# Antibody Fv design against a Cohnella LytTR-family protein

The target is a LytTR family transcriptional regulator DNA-binding domain-containing protein from Cohnella, possibly just one domain of it.

Target sequence: MWLSVTRDQEGRSGLLNVSIEDVLYLESDFEKWVRVHTREEHFYIAGTLIYWTNAFQAAGHAFQKVDRNIVVHEPKIKRLDPVFAMAYFDCEIDKHAKKITLAQKYYKELVRKAGQHELTIMIAAAT

Starting Fv: VH: EVQLVESGGGLVKPGGSLKLSCAASGFTFSTELMSWVRQTPEKRLEWVAMIRPNSNDKYYPDSVKGRFTISRDNAKNTLYLQMSSLRSEDTAMYYCARLIYYVPFDYWGQGTLVTVSA VL: DIQMTQSPASQSASLGESVTITCLASQTIKNVLAWYQQKPGKSPQLLIYAASKLYDGVPSRFSGSGSGTKFSFKISSLQAEDFVSYYCQQGQTTTLTFGGGTKLEIK

Predicted complex (target, then binder):
Amino acid sequence: MWLSVTRDQEGRSGLLNVSIEDVLYLESDFEKWVRVHTREEHFYIAGTLIYWTNAFQAAGHAFQKVDRNIVVHEPKIKRLDPVFAMAYFDCEIDKHAKKITLAQKYYKELVRKAGQHELTIMIAAAT
Amino acid sequence: EVQLVESGGGLVKPGGSLKLSCAASGFTFSTELMSWVRQTPEKRLEWVAMIRPNSNDKYYPDSVKGRFTISRDNAKNTLYLQMSSLRSEDTAMYYCARLIYYVPFDYWGQGTLVTVSA
Amino acid sequence: DIQMTQSPASQSASLGESVTITCLASQTIKNVLAWYQQKPGKSPQLLIYAASKLYDGVPSRFSGSGSGTKFSFKISSLQAEDFVSYYCQQGQTTTLTFGGGTKLEIK
């Protein structure tokens, strides 16, 4: 299943397609743009985080709000940092790895899901 | 090339206030955990503030809590430290730094000197 | 808060020798420990993180080991530029703390 995106905020670059399976998270500034993040880059879509969250969930994709401006593709989370409540999308990370912040409530929920084997997540700061 | 450039240090009397700034370039500032770390005249390193990328969560040690406020402007790639009720023990070189995975500081600025003296 | 006790406070050595610096944590910090070098008049520079992982571009003569509460930092085959100060830092809690530092001096 595909998502139509642009490379710029205003759509002047034209449309291209991204697989929903490659989408890690959505990010918003609450005013003008929604960014669609993949592993290597980001793109833009029109609309709101609420609209896209509802649309993805209705289509059976596990997208969840995890902070004010972040909606994550939950199965893509592979690692949590318990000290500052950050999530990463790979078990091995470097200084370029994409990451998101988690509200405290959602951090606790992800830990619970990992403990119940609903998600496969490594807790960071442990070797 | 990564650069962190601090400014706003100077001489201030006890009880006074200062606002420090840190201009960032050469990396995506808006996604990074950013911190202030100070070095005292005795060469002790002390962490003084940390802020998450989305500006909602801020962390301080008890020694500065209630007196210092960290903030950021992601559109301007700038980190701030508002210091108030300054004391002589706050005299230090103040560094802007990036916190990365496994919780070290990999990028550091050159520092700005704050001197609190009567 | 987690106290980091770094020793020795100062150490003399000759070129080509090896030295070991120790940090003790007041409680377990697992492997969440970093080592920094600081040259006079400069900011600290990260050498080692996660107790034993070399940061990008750091020479292999620098190494770290340990877990839990006791950590060691070793410099093999000391070079002239290594006679500067070193610090450890823990990040296991949201209150980050540093060791007191070790100044390495040439004999």

The site combines strands and loops. In the starting model, the target's loop residue Phe84 is surrounded by VH Leu33, Met50, Tyr59, Leu99 and Val103 and by VL Thr94. Nearby, the target presents Met86, Ile93 and Thr101, along with the charged Asp67, Arg79, Lys95 and Lys99.

Binder residues are labeled VH or VL and numbered sequentially along each chain, not by an antibody scheme; unlabeled residues belong to the target. Each round is compared with the parent, the best design up to that point. All structures and effects on binding come from computation, not experiment.

## Round 1: VL Gly91Trp

VL Gly91Trp is predicted to be neutral, and the parent is kept. The glycine, in CDR-L3, only grazes Val83. Tryptophan offers far more nonpolar surface, but the variant cannot be placed reliably on the target, so whether the ring finds a partner is unknown.

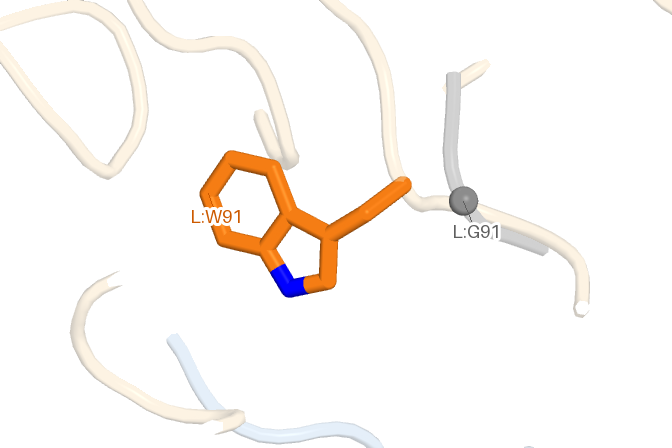
VL Gly91Trp, with the old side chain in gray and the new one in orange; target residues, blue in other close-ups, are too distant to be drawn. The close-ups each come from a single predicted structure, whose polar contacts are dashed; the description keeps to bonds found in a majority of the models.

## Round 2: VH Arg52His

VH Arg52His is predicted to weaken binding and is dropped. The CDR-H2 arginine forms a salt bridge with Asp67, hydrogen bonds to the backbone of Phe84 and Leu102, and lies against Thr101. Histidine is shorter and mostly uncharged, so it may not reproduce this network, although the variant's pose is too uncertain to tell.

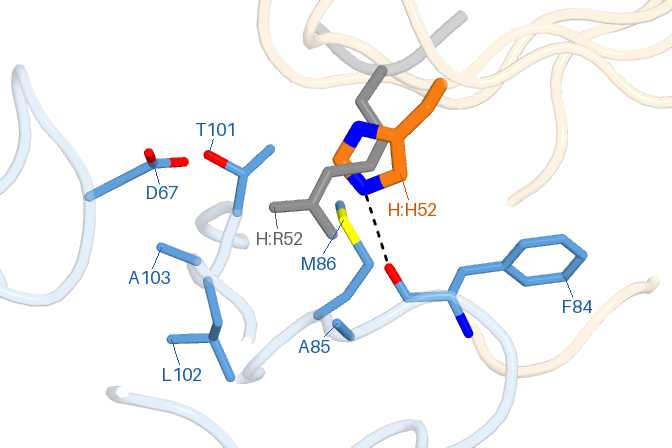
VH Arg52His beside target Asp67, Phe84, Thr101 and Leu102.

## Round 3: VH Pro53Ser and VH Tyr59Ser

Combining VH Pro53Ser with VH Tyr59Ser gives a poorer predicted binder. In the parent's CDR-H2, the proline rests on Thr101 and the tyrosine on Phe84. Serines would supply less nonpolar surface and could loosen the loop. No dependable pose emerges, and the two effects cannot be separated.

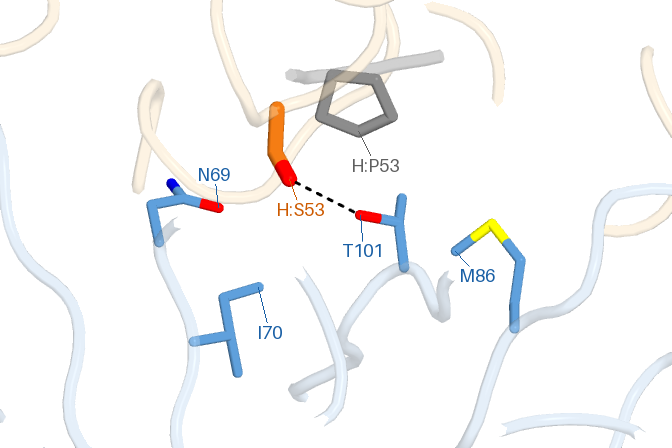
VH Pro53Ser near target Asn69, Ile70, Met86 and Thr101.

## Round 4: VH Arg52Ala and VH Leu99Trp

VH Arg52Ala with VH Leu99Trp leaves predicted binding about the same, so the parent stays. Alanine cannot make the arginine's bonds to Asp67 and the target backbone, while tryptophan enlarges a CDR-H3 side chain that touches Phe84. One change might offset the other, but the model does not settle on a pose that could show this. Losing VH Arg52 evidently does not always carry a net predicted cost.

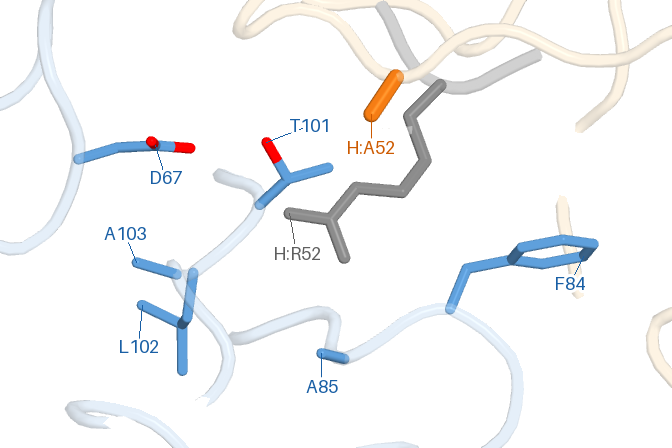
VH Arg52Ala with target Asp67, Phe84, Thr101 and Leu102.

## Round 5: VL Gly91Ser and VL Leu96Lys

The pair VL Gly91Ser and VL Leu96Lys is computed to be unfavorable. The original CDR-L3 residues just brush Val83 and Phe84, respectively. Because tryptophan is tolerated at VL 91, a lysine charge beside this nonpolar patch is the likelier problem. That remains an inference, as neither change is tested alone and the pose is unresolved.

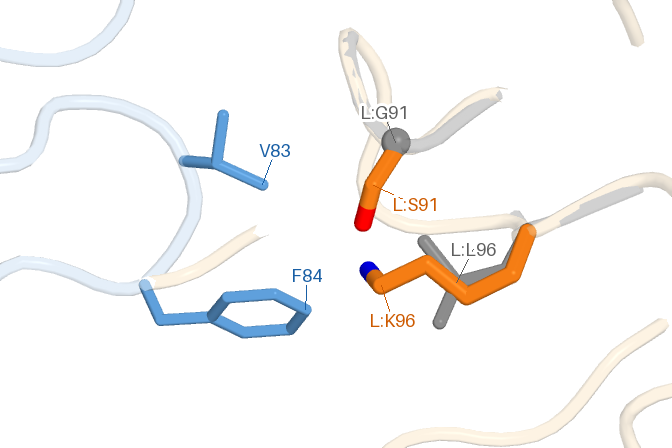
VL Gly91Ser and VL Leu96Lys, laid onto the parent's pose near target Val83 and Phe84.

## Round 6: VH Arg52Ser and VH Tyr101Trp

With VH Arg52Ser and VH Tyr101Trp, the Fv is predicted to bind worse. Serine lacks the charge and reach that link the arginine to Asp67. Tryptophan adds bulk in CDR-H3, where the tyrosine lies against Ile93 and Asp94. Either could be responsible, and the modeled complex is too doubtful to decide.

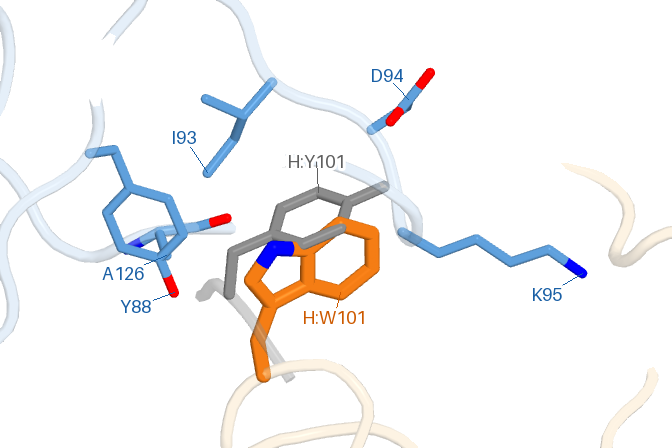
VH Tyr101Trp near target Tyr88, Ile93, Asp94 and Lys95.

## Round 7: VH Leu33Phe

VH Leu33Phe is predicted to be deleterious. This CDR-H1 leucine sits against Phe84 and Met86. Phenylalanine is also hydrophobic, which suggests a problem of shape: a larger, rigid ring may not fit where the branched side chain does. There is no trustworthy pose to confirm crowding.

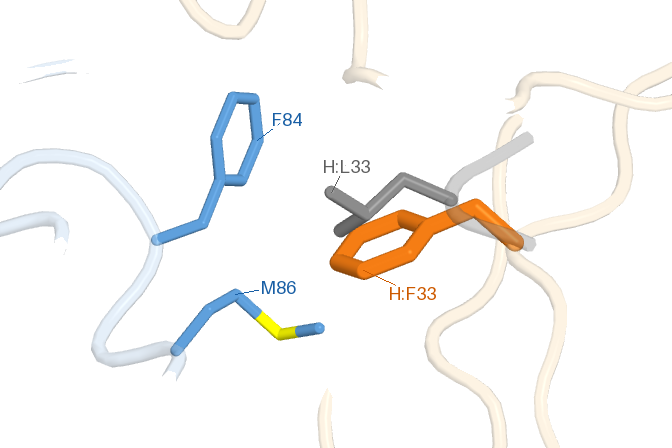
VH Leu33Phe next to target Phe84 and Met86.

## Round 8: VH Glu32Lys and VH Pro53Thr

Together, VH Glu32Lys and VH Pro53Thr are predicted to weaken binding. The CDR-H1 glutamate forms a salt bridge with Lys99, and reversing its charge would turn attraction into repulsion. Threonine also replaces the proline ring that rests on Thr101. Both are plausible costs, though the variant's placement is uncertain and neither is isolated.

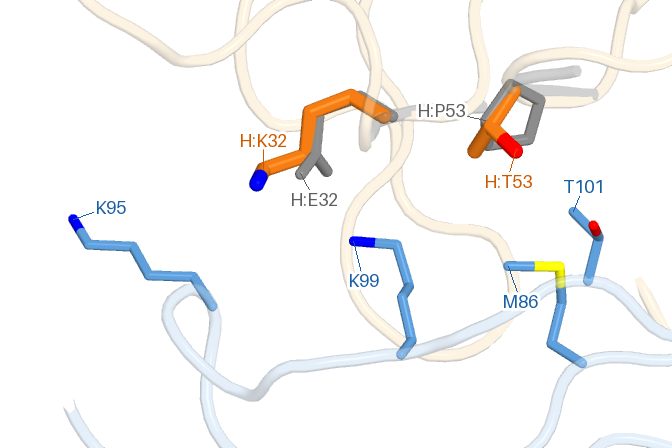
VH Glu32Lys and VH Pro53Thr, laid onto the parent's pose near target Met86, Lys95, Lys99 and Thr101.

## Round 9: VH Tyr101Trp and VL Gln92Tyr

VH Tyr101Trp plus VL Gln92Tyr makes a poorer predicted binder, with no reliable pose. In the parent, the tyrosine contacts Ile93 and Asp94, and the CDR-L3 glutamine scarcely reaches Val83. The tryptophan is shared with round 6, hinting that it is too bulky here, but both times it comes with another change.

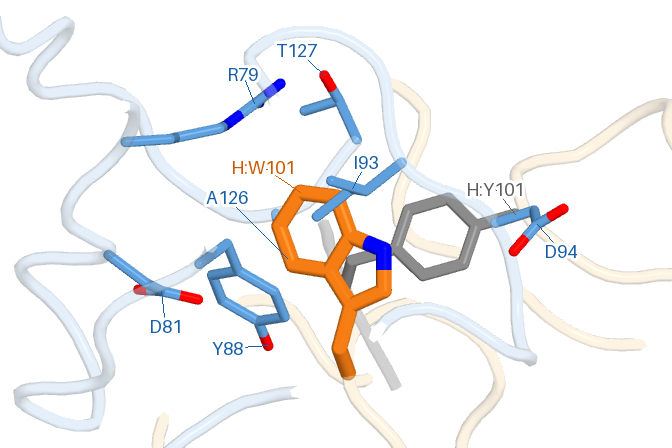
VH Tyr101Trp among target Arg79, Tyr88, Ile93 and Asp94.

## Round 10: VH Tyr102Leu and VL Tyr55Glu

VH Tyr102Leu with VL Tyr55Glu is predicted to strengthen binding, and this design becomes the parent. In CDR-H3, the leucine gives up the tyrosine's hydrogen bond to Arg79 and makes no lasting contact of its own. In CDR-L2, the old tyrosine hardly meets Lys95, whereas the glutamate lies along it and forms a salt bridge.

Lys95 also gains contact with VH Ile100 and a salt bridge with VH Asp106. Closer engagement of this lysine may explain the gain, but neither change can be credited alone.

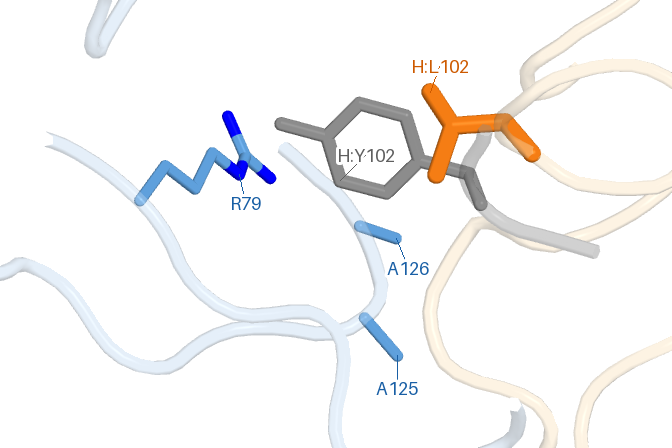
VH Tyr102Leu near target Arg79, Ala125 and Ala126.

## Round 11: VH Tyr101Pro

VH Tyr101Pro is predicted to be neutral and is not adopted. In the new parent, this tyrosine hydrogen bonds to Arg79 and contacts Tyr88 and Ile93. Proline instead meets Phe84 and Lys99. VH Leu102 picks up Ile93 and Ala125, while VH Arg52 loses Thr101. The loop appears to trade one set of contacts for another of similar value.

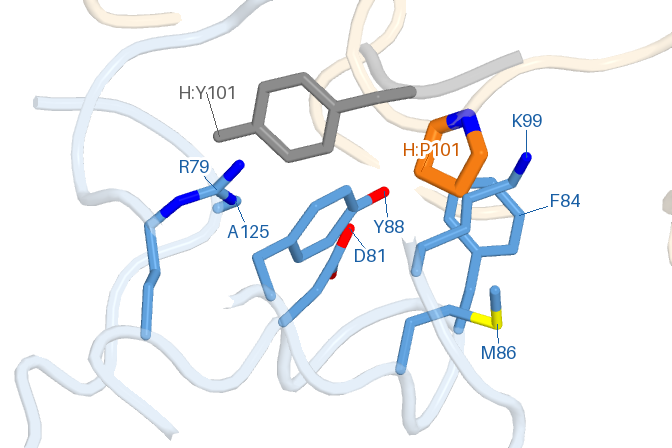
VH Tyr101Pro with target Arg79, Phe84, Tyr88 and Lys99.

## Round 12: VH Thr28Gln

VH Thr28Gln makes no clear difference to predicted binding, and the parent stands. The CDR-H1 threonine only skims Glu27 and Arg35. The longer glutamine hydrogen bonds to Glu27 and His37, but VH Tyr101 loses its contact with Ile93. The new bonds may add little because they replace similar bonds to water.

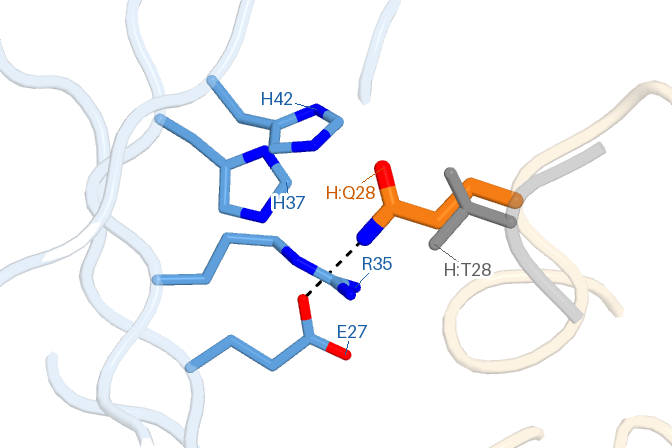
VH Thr28Gln facing target Glu27, Arg35 and His37.

## Round 13: VH Ser30Gln and VH Tyr101Val

VH Ser30Gln and VH Tyr101Val together are computed to be neutral and are not carried forward. In CDR-H1, the serine's hydrogen bond to Glu27 gives way to glutamine resting on the target's Trp33. Valine loses the tyrosine's contacts with Arg79 and Ile93 and keeps only a faint touch on Tyr88. Unless the glutamine compensates, those tyrosine contacts seem to count for little.

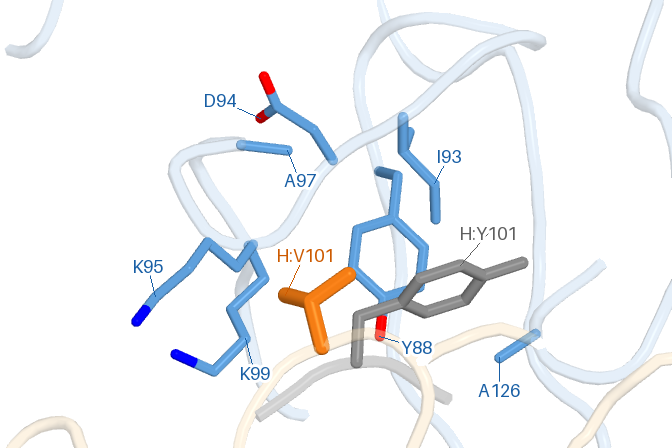
VH Tyr101Val near target Tyr88, Ile93, Asp94 and Lys95.

## Round 14: VH Tyr101Phe

Predicted binding holds steady with VH Tyr101Phe, so the tyrosine stays. Without the hydroxyl, the hydrogen bond to Arg79 disappears, and the ring lies against Ile93, Asp94 and Lys95, no longer against Tyr88. As with proline and valine, the bond to Arg79 appears dispensable.

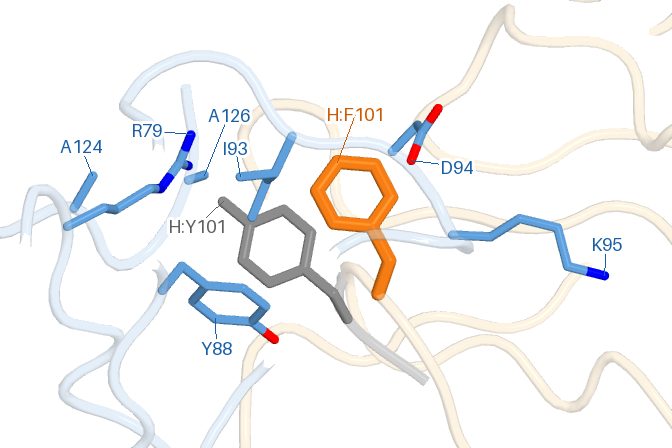
VH Tyr101Phe with target Arg79, Tyr88, Ile93, Asp94 and Lys95.

## Round 15: VL Glu55Ile

VL Glu55Ile is computed to be unfavorable and is discarded. The glutamate lies against Lys95 and pairs with its charge. Isoleucine is branched and wholly nonpolar, so it may suit a lysine neighbor poorly. With the pose undetermined, the cost cannot be assigned to charge rather than shape.

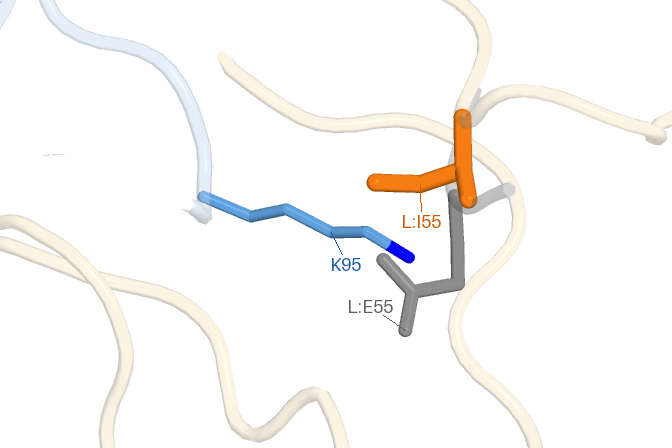
VL Glu55Ile beside target Lys95.

## Round 16: VH Val103Arg

VH Val103Arg is predicted to bind far better and becomes the parent. By this stage the CDR-H3 valine has no consistent contact with the target. Arginine forms a salt bridge with Asp81, lies against Val83 and Phe84, and hydrogen bonds to the backbone of Ala125.

This single change isolates the effect. Arginine probably suits the spot because its long stem can cover nonpolar surface while its charged tip reaches the acid and the backbone beyond.

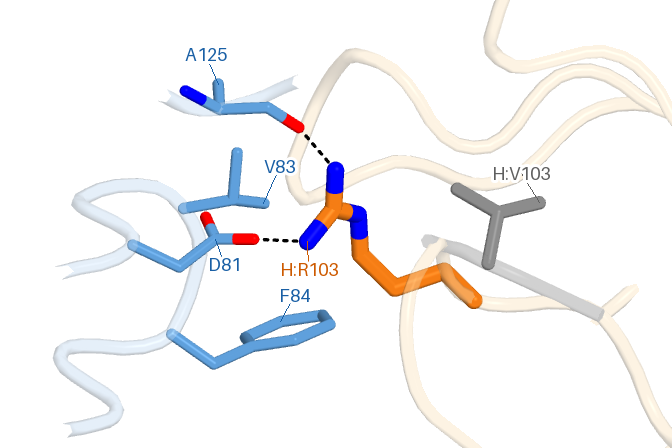
VH Val103Arg with target Asp81, Val83, Phe84 and Ala125.

## Round 17: VH Ser30Arg and VL Glu55Tyr

VH Ser30Arg with VL Glu55Tyr is predicted to be beneficial, and both changes are kept. In this parent the serine hydrogen bonds to Arg35. Arginine lies against Glu27 and Arg35 and forms a salt bridge with Glu27, at the price of nearing Arg35's positive charge. The restored VL tyrosine gives up the salt bridge to Lys95 but keeps contact with it, so an acid is not essential here.

Elsewhere, VH Pro53 gains Met86 and VH Tyr101 gains Ala124, while VH Ile100 leaves Lys95. VH Arg98 now hydrogen bonds to the Lys95 backbone and no longer crowds its charge, and VH Asp57 no longer sits close to the like-charged Asp67. The gain could come from either change or from these shifts.

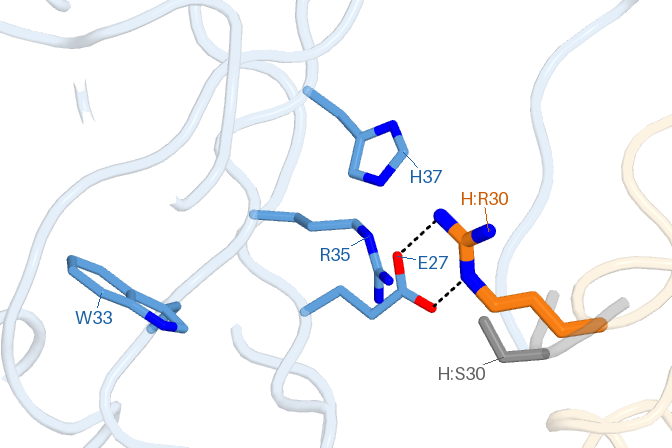
VH Ser30Arg near target Glu27, Trp33, Arg35 and His37.

## Best design

The round 17 design is the best overall. It is predicted to bind far better than the start, and its interface is modeled with confidence. It carries VH Ser30Arg, VH Tyr102Leu and VH Val103Arg, with VL 55 back at tyrosine.

Final Fv: VH: EVQLVESGGGLVKPGGSLKLSCAASGFTFRTELMSWVRQTPEKRLEWVAMIRPNSNDKYYPDSVKGRFTISRDNAKNTLYLQMSSLRSEDTAMYYCARLIYLRPFDYWGQGTLVTVSA VL: DIQMTQSPASQSASLGESVTITCLASQTIKNVLAWYQQKPGKSPQLLIYAASKLYDGVPSRFSGSGSGTKFSFKISSLQAEDFVSYYCQQGQTTTLTFGGGTKLEIK

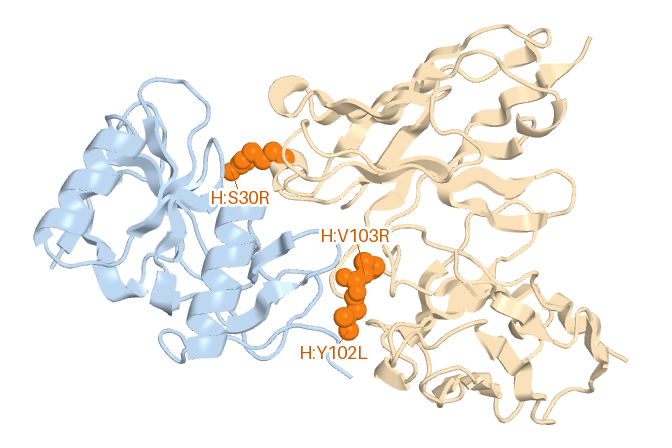
The whole final complex, with the target in pale blue, the binder in pale orange and side chains that differ from the start as orange spheres.

## What the target wants from a binder

The predictions favor a close-fitting nonpolar surround for Phe84, supplied by VH Leu33, Met50, Tyr59 and Leu99 and VL Thr94, with VH Pro53 covering Met86 and Thr101. The clearest gain is arginine at VH 103, which joins that packing to a salt bridge with Asp81. CDR-H2 adds polar anchors: in the final model, VH Arg52 bonds to the backbone of Phe84, Ala85 and Leu102, and VH Asn54 bonds to Asp67.

Around this core, the favored designs match the target's charges, with VH Glu32 facing Lys99, VL Asp56 facing Lys95 and, less certainly, VH Arg30 facing Glu27. Tyrosine and glutamate at VL 55 both appear in improved designs. VH 101 accepts several side chains, and extra hydrogen bonds from VH 28 bring no predicted benefit.

As single changes, the predictions disfavor phenylalanine at VH 33, histidine at VH 52 and isoleucine at VL 55. Paired changes give weaker warnings against tryptophan at VH 101, lysine at VH 32 or VL 96, and small polar replacements for VH Pro53 or VH Tyr59.